# Side-chain replacements in a minibinder against a clostridial phosphatase-domain protein

The target is a phosphotyrosine protein phosphatase I domain-containing protein from Clostridia.

Target sequence: MNVLVVTNNPEAGERLEKLGLCVEFTDGNAKRSLLHARDLIIKGWHLAADPRGGYNKRYNPCHTVFLCDEAISNMGEDVLVLEKLAQFHDSPYRPDALYTDLELKDFQILDMSIALRTTEHLKCYMDELSYKKVRKV

Starting binder sequence: SLLKELKKAYKKGKKVFKKAAKKAGEPNSSIFADAAEEVMEKIDNGSEEDTEEEIEEQMLILIDALQTFIKQYQ

Predicted structure:
Amino acid sequence: MNVLVVTNNPEAGERLEKLGLCVEFTDGNAKRSLLHARDLIIKGWHLAADPRGGYNKRYNPCHTVFLCDEAISNMGEDVLVLEKLAQFHDSPYRPDALYTDLELKDFQILDMSIALRTTEHLKCYMDELSYKKVRKV
Amino acid sequence: SLLKELKKAYKKGKKVFKKAAKKAGEPNSSIFADAAEEVMEKIDNGSEEDTEEEIEEQMLILIDALQTFIKQYQ
């Protein structure tokens, strides 16, 4: 099982790279990160973890999505989850531009904590997930 | 139970964090406090949406994030 991480969060992305995970950084807001992950699912990736994990996900401007190359989930269901999350970021209730730099840092650390725990769960599930093993076949 | 132990660990860490944040003049620790209140309410009153295991995971996420903030002020 190969894992690919998609994130707009520099805190999470840098930390996960140091752990040896393959990371695709997106620039921009959470919506761009979620839709990029959706496009990868259409190309054959699958959700390796629930991107709705944690409690403050709907109000977090940071999103880190874990994908894998094993068919452990349904493509239509995975796409729907990501599109619903992306549409939530169209709400004017808490646009990213209203957060202070200190608030954004808090969200980055919270998202990083979720990502680190997700990595530990995936590592326990499959030993090979903690190493950047790429299947060329 | 494990959830009661996790509540104790978070409250202890919160005391340490509040001292460090107060000394640094950082007012925005409320994001974690609000999240923690939600999870603690689930522990006390139960949840229709989350299993006990999911609530444990949510509290561990908060504890790990809190520890990261504390390290930044040390």

All structures and binding outcomes here are computed predictions, and none comes from an experiment.

## 1. E57->S and A65->N

Replacing binder residues with E57->S and A65->N is predicted to weaken binding greatly. Both sit in helix 3 of the starting design, where E57 forms a salt bridge with target R117 and a hydrogen bond with target H121, and A65 rests against target L110.

The candidate cannot be placed reliably on the target, so any explanation is an inference. Serine gives up the charge and asparagine pushes a polar group toward a leucine; either could be responsible. The starting design remains the parent, meaning the best design so far, on which the next candidate is built.

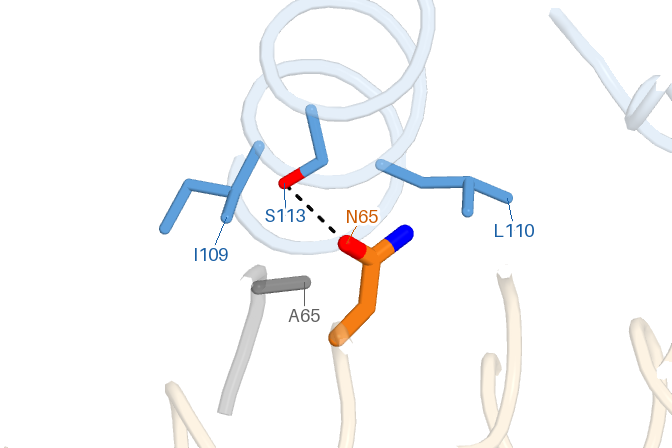
Binder replacement A65->N near target I109, L110 and S113, with the old side chain gray, the new one orange and the target residues blue. Here and below, any dashes link polar atoms that lie close in one sampled model; the text counts only contacts that most of the models share.

## 2. V39->F

With V39->F alone, the candidate scores far below the parent and is dropped. The valine, in binder helix 2, lies against Y55 in a target loop, and no dependable binding mode emerges with phenylalanine. Both side chains are hydrophobic, so the likely problem is too little room for a ring.

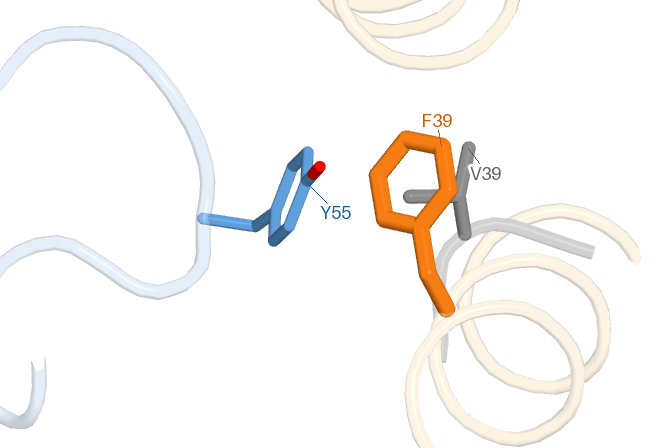
V39->F beside target Y55, with the candidate overlaid on the parent's pose.

## 3. F32->E

F32->E is expected to reduce affinity sharply. In the parent, this helix 2 phenylalanine contacts target D106 and L110, whereas the candidate's placement is uncertain. Glutamate would bring a negative charge up to an aspartate and take nonpolar cover from a leucine, a plausible double penalty. The parent is unchanged.

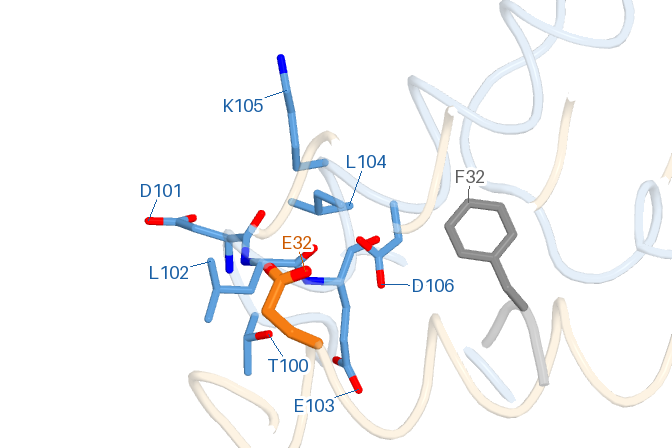
F32->E superimposed on the parent's pose, alongside target residues T100 through D106.

## 4. L60->E and I61->K

Together, L60->E and I61->K are predicted to destabilize the complex severely, and neither is kept. Both original helix 3 residues lean on target R117, and binder I61 also touches target I114 and makes a backbone hydrogen bond to target S113.

The candidate yields no trustworthy contacts to compare. Burying charges in place of two hydrophobic side chains is probably costly, and the lysine may be repelled by the target arginine.

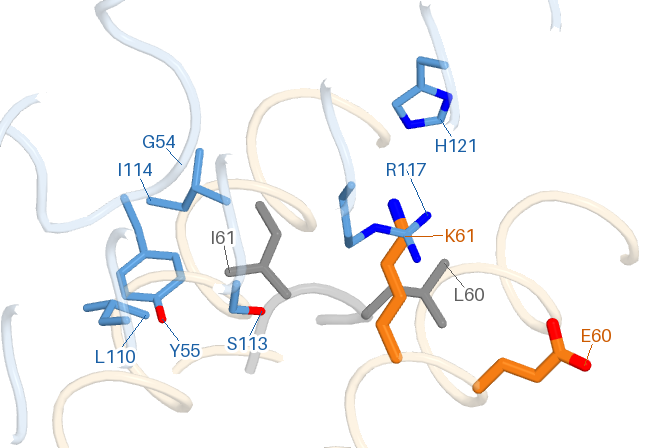
L60->E and I61->K laid onto the parent's pose near target S113, I114 and R117.

## 5. F32->L

F32->L is predicted to strengthen binding. Where phenylalanine lies against target D106 and L110, leucine only grazes D106, and binder V39 loses its contact with target Y55.

These thinner contacts do not explain the gain. A smaller side chain that stays nonpolar, unlike glutamate, may simply fit more easily. This candidate becomes the parent.

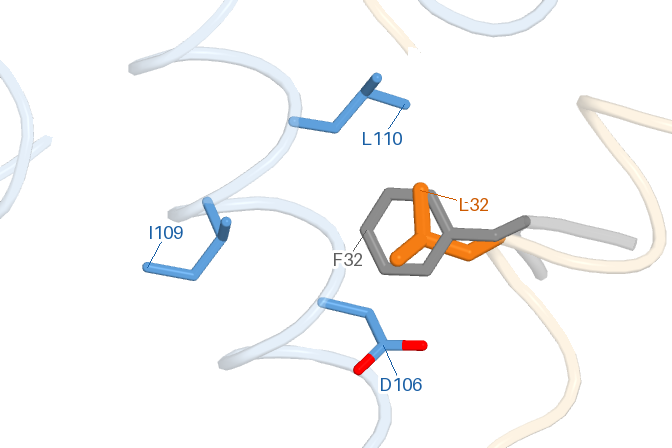
F32->L with target D106, I109 and L110.

## 6. E38->F and D64->P

The candidate with E38->F and D64->P is far inferior by the score and is set aside. In the parent, E38 in helix 2 touches target Y55, and D64 in helix 3 forms a salt bridge with target R117.

No reliable complex is modelled afterward. Proline lacks the backbone NH that a helix needs, making it a natural suspect, but a bulky ring beside target Y55 could also contribute.

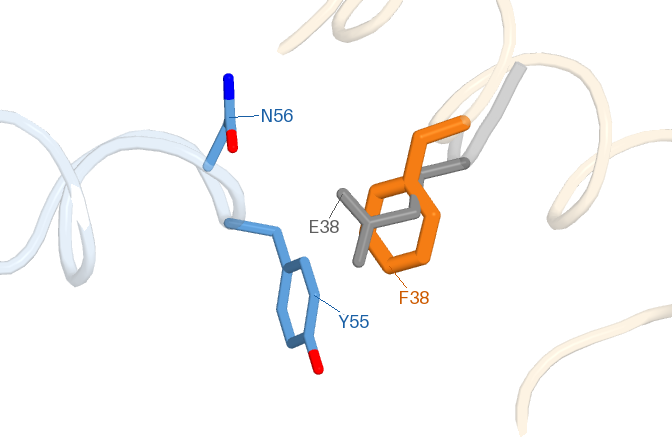
E38->F near target Y55 and N56, overlaid on the parent's pose.

## 7. P27->S

P27->S leaves predicted binding about the same. The proline, in a binder loop, sits against target L102, which serine only brushes. That contact therefore seems to contribute little, and the parent keeps its proline.

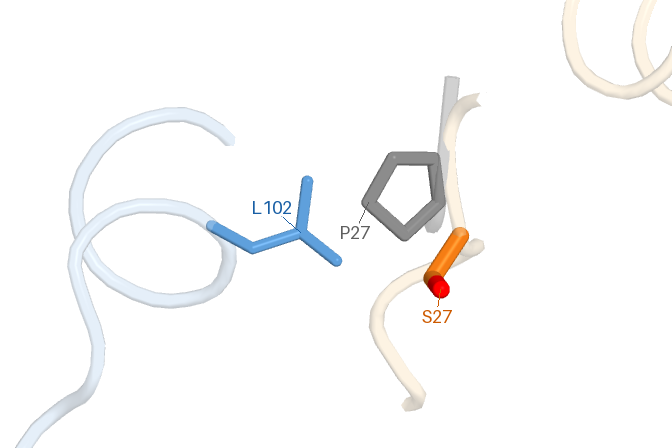
P27->S next to target L102.

## 8. F17->Q and S30->Y

Combining F17->Q with S30->Y is expected to enhance affinity substantially. F17 in binder helix 1 has no lasting target contact, but glutamine there hydrogen bonds to target D106. Binder loop position 30 makes no consistent contact as either serine or tyrosine.

Nearby, binder E26 gains packing and a hydrogen bond with target T100, and binder S29 moves its hydrogen bond from target D106 to E103. Binder I61 loses its backbone bond to target S113, and binder F69 its contact with target D106.

An amide donor suits an aspartate, so glutamine offers the more visible explanation, but tyrosine could be shaping the loop and neither is tested alone. Both pass into the new parent.

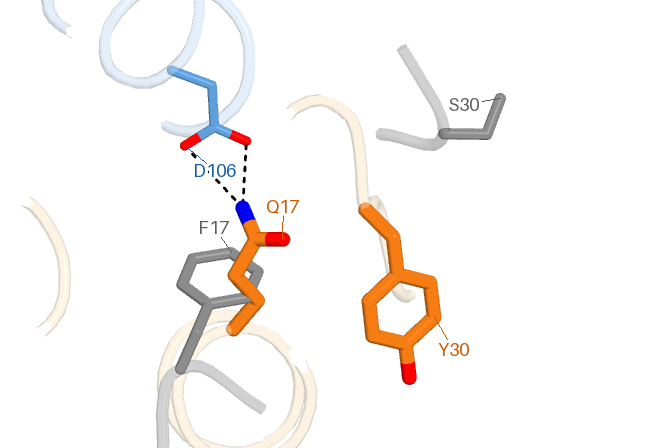
F17->Q and S30->Y with target D106, the old binder laid onto the new pose.

## 9. S29->N and A35->M

S29->N with A35->M scores level with the parent, which stays in place. In the binder loop, asparagine preserves serine's hydrogen bond and packing with target E103. In helix 2, methionine reaches target L110, whereas alanine touches target Y55.

Binder E26 gains hydrogen bonds to the target backbone at D101 and L102 but nears the negative charge of D101. Binder E38 loses its hydrogen bond to target Y55, and binder V39 its packing there. The gains and losses may cancel.

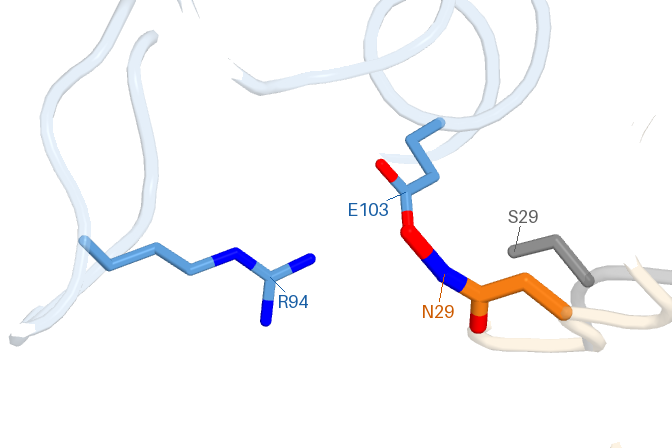
S29->N with target R94 and E103.

## 10. L60->V and I61->V

Little change in affinity is expected from L60->V and I61->V. Both valines still meet target R117, and binder V61 retains target S113 and I114 while losing G54. Binder A65 gains contact with target L110, while binder E57 and T68 lose packing with target R117 and M112, respectively.

Smaller hydrophobic residues appear adequate where the charged pair of candidate 4 is not. The valines are not carried forward.

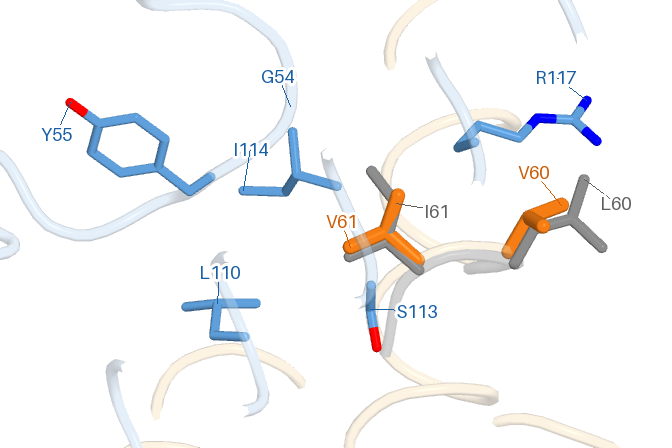
L60->V and I61->V facing target G54, S113, I114 and R117.

## 11. D64->N

D64->N is neither superior nor inferior by the score. In the current parent, D64 touches and hydrogen bonds to target S113, and asparagine does both as well. A backbone hydrogen bond to that serine shifts from binder A65 to I61. The negative charge seems dispensable in this arrangement, though the parent retains aspartate.

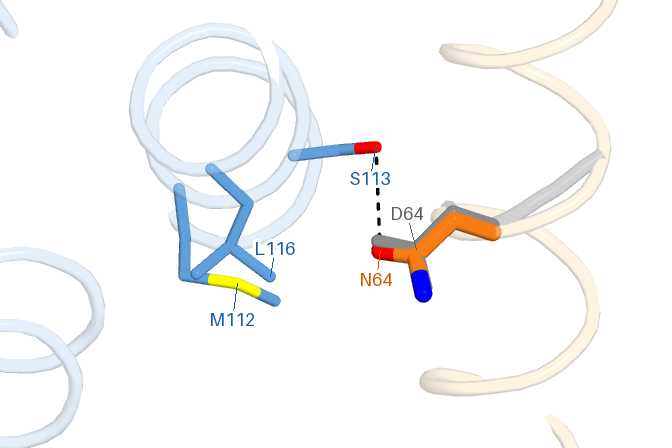
D64->N beside target M112, S113 and L116.

## 12. E57->D

The predicted stability of the complex is essentially unchanged by E57->D. The shorter acid keeps the salt bridge to target R117 and the hydrogen bond and packing with target H121. It no longer lies along the arginine, and binder V39 loses touch with target Y55. This suggests that the polar interactions matter more here than side-chain length. The parent stays as it is.

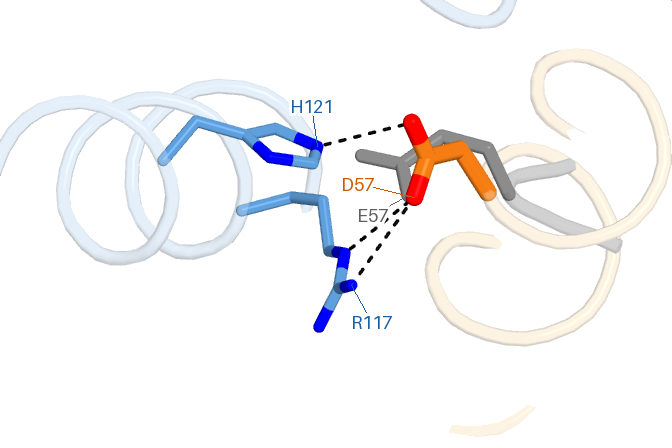
E57->D with target R117 and H121.

## 13. K42->D and Q72->R

The pair K42->D and Q72->R is predicted to stabilize the complex. K42 in binder helix 2 only skims target Y55, whereas aspartate forms a salt bridge with target K57. Binder D50 and Q58 also engage that lysine, through a salt bridge and a hydrogen bond, respectively.

In helix 3, Q72 hydrogen bonds to target E11 and K105; arginine forms a salt bridge with E11 but lies near the positive K105. Binder E26 also approaches the like charge of target D101, and binder T68 loses target M112. The new charge pairs plausibly outweigh these costs, although the credit cannot be divided. Both replacements enter the parent.

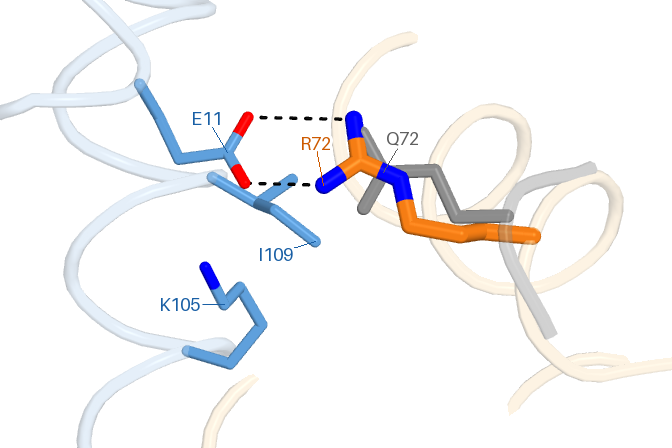
Q72->R among target E11, K105 and I109.

## 14. L2->A and R72->K

A candidate carrying L2->A and R72->K scores below the parent and is not kept. Lysine reproduces arginine's salt bridge with target E11 and its closeness to target K105. Position 2 in binder helix 1 has no persistent target contact either way, and binder V39 loses target Y55.

The contacts do not clearly account for the drop. Alanine might support the binder's fold less well, or lysine might pair with poorer geometry.

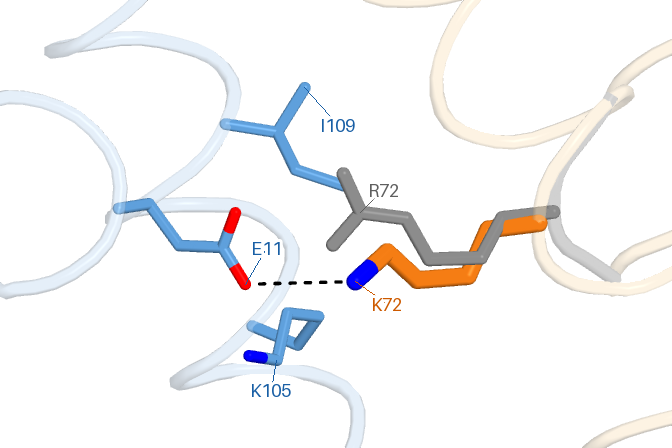
R72->K among target E11, K105 and I109.

## 15. E26->T and D64->R

A large reduction in affinity is expected from E26->T with D64->R. In the parent, loop residue E26 hydrogen bonds to target T100 and lies against T100 and L102, while binder D64 bonds to target S113.

The candidate has no well-defined docking. Threonine may be too short to keep the loop's contacts, and arginine, far larger than the tolerated asparagine, may crowd the site or repel target R117. Both are discarded.

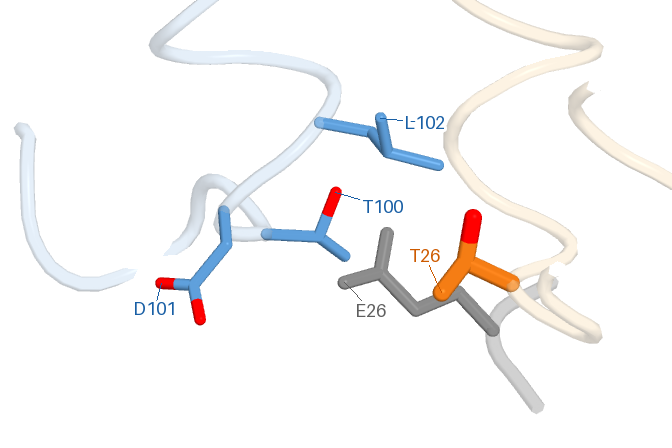
E26->T overlaid on the parent's pose near target T100, D101 and L102.

## 16. I31->T and E57->P

I31->T plus E57->P is predicted to weaken binding drastically, so the parent stands. I31 in binder helix 2 nestles against target E103, D106 and F107, and binder E57 holds target R117 and H121.

The new complex is too uncertain to read. Threonine offers less nonpolar surface, while proline removes the acid and may distort helix 3, so either part of the interface could suffer.

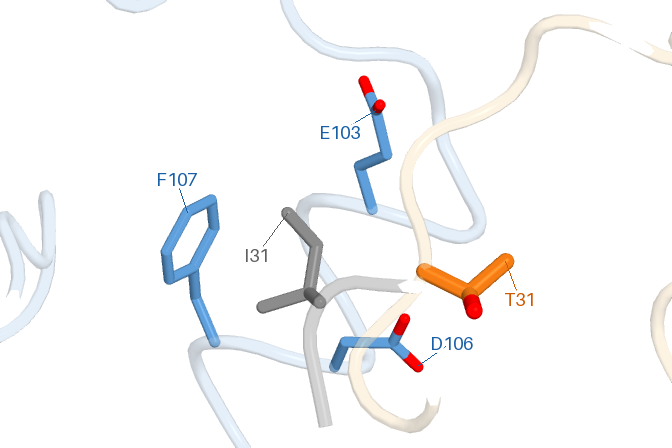
I31->T laid onto the parent's pose with target E103, D106 and F107.

## 17. E26->L and Q58->R

With E26->L and Q58->R, the candidate is inferior by the score and goes no further. Leucine still touches target T100 but loses the hydrogen bond and the contact with target L102. Q58 in helix 3 contacts target Y55 and bonds to target K57, whereas arginine merely grazes target G54.

The salt bridge from binder D50 to target K57 also disappears, as does binder I61's contact with target G54. Lost polar bonds and a positive charge near the target lysine probably outweigh any relief of repulsion at target D101.

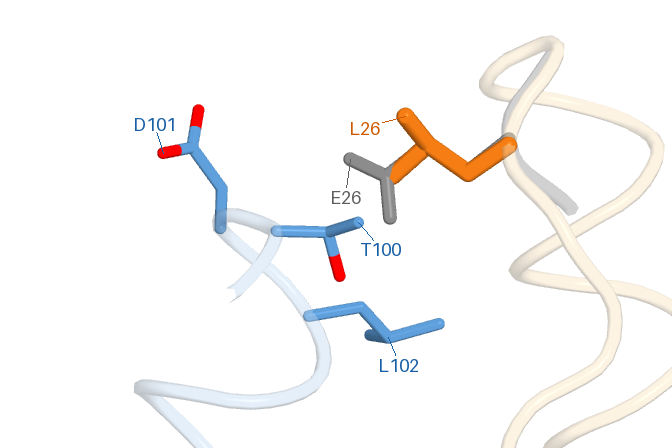
E26->L with target T100, D101 and L102.

## 18. S29->V and I61->S

S29->V and I61->S are predicted to destabilize the complex, and the parent is retained. Valine stays against target E103 but cannot supply the side-chain hydrogen bond. Binder I61 spans target G54, Y55, S113, I114 and R117, of which serine reaches only I114.

Binder A65 gains contact with target I109, but binder E57 and F69 lose packing with target R117 and D106, respectively, and binder Q58 loses its bond to target K57. Reduced hydrophobic filling is a likely cause, though the loop replacement may share the blame.

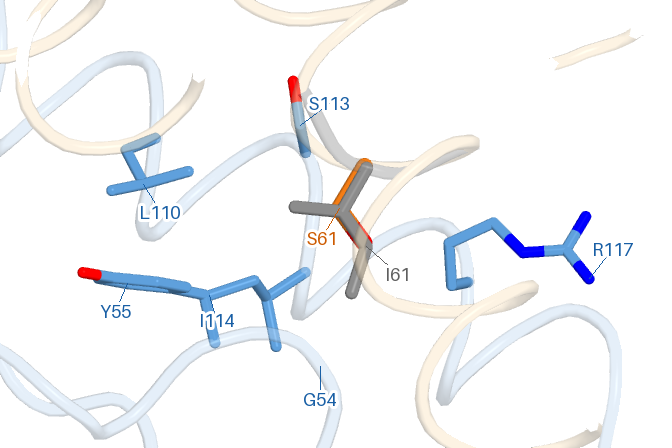
I61->S with target G54, Y55, S113, I114 and R117.

## The overall best and what the target wants

Candidate 13 is the best design and scores far above the start. It carries F17->Q, S30->Y, F32->L, K42->D and Q72->R.

Final binder sequence: SLLKELKKAYKKGKKVQKKAAKKAGEPNSYILADAAEEVMEDIDNGSEEDTEEEIEEQMLILIDALQTFIKRYQ

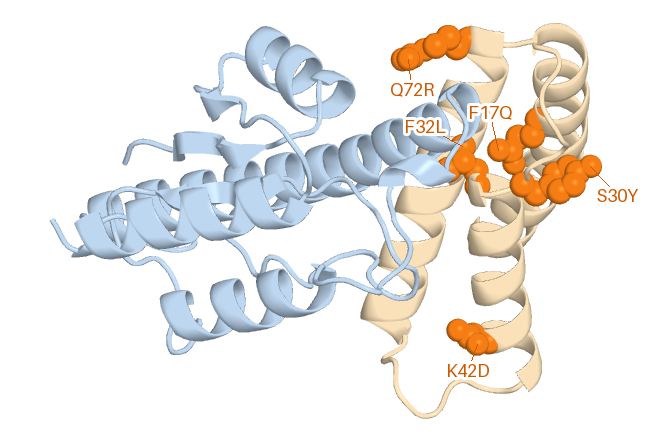
The whole final complex, with the target pale blue, the binder pale orange and the side chains that differ from the start as orange spheres.

The predictions favor a nonpolar center of moderately sized side chains: binder I31 against target F107, binder L32 and A65 against target L110, and binder L60 and I61 against the target's S113 to R117 stretch. Leucine is preferred to phenylalanine at binder position 32, valines suffice at 60 and 61, and valine is much preferred to phenylalanine at 39, beside target Y55.

Around that center, they favor matched polar partners. Binder Q17, E26 and S29 hydrogen bond to target D106, T100 and E103, respectively. Either acid at binder position 57 serves target R117 and H121, and aspartate or asparagine at 64 serves target S113. Binder D42, D50 and Q58 surround target K57, while binder R72 pairs with target E11. The evidence for binder Q17 with Y30, and for D42 with R72, applies to each pair jointly.

The clearest things to avoid in the binder are glutamate at 32 and a large ring at 39, each tested alone. Paired replacements also argue, less directly, against prolines in helix 3, charges at 60 and 61, polar residues at 31, 61 or 65, arginine at 58 or 64, and giving up the hydrogen bonds at 26 and 29.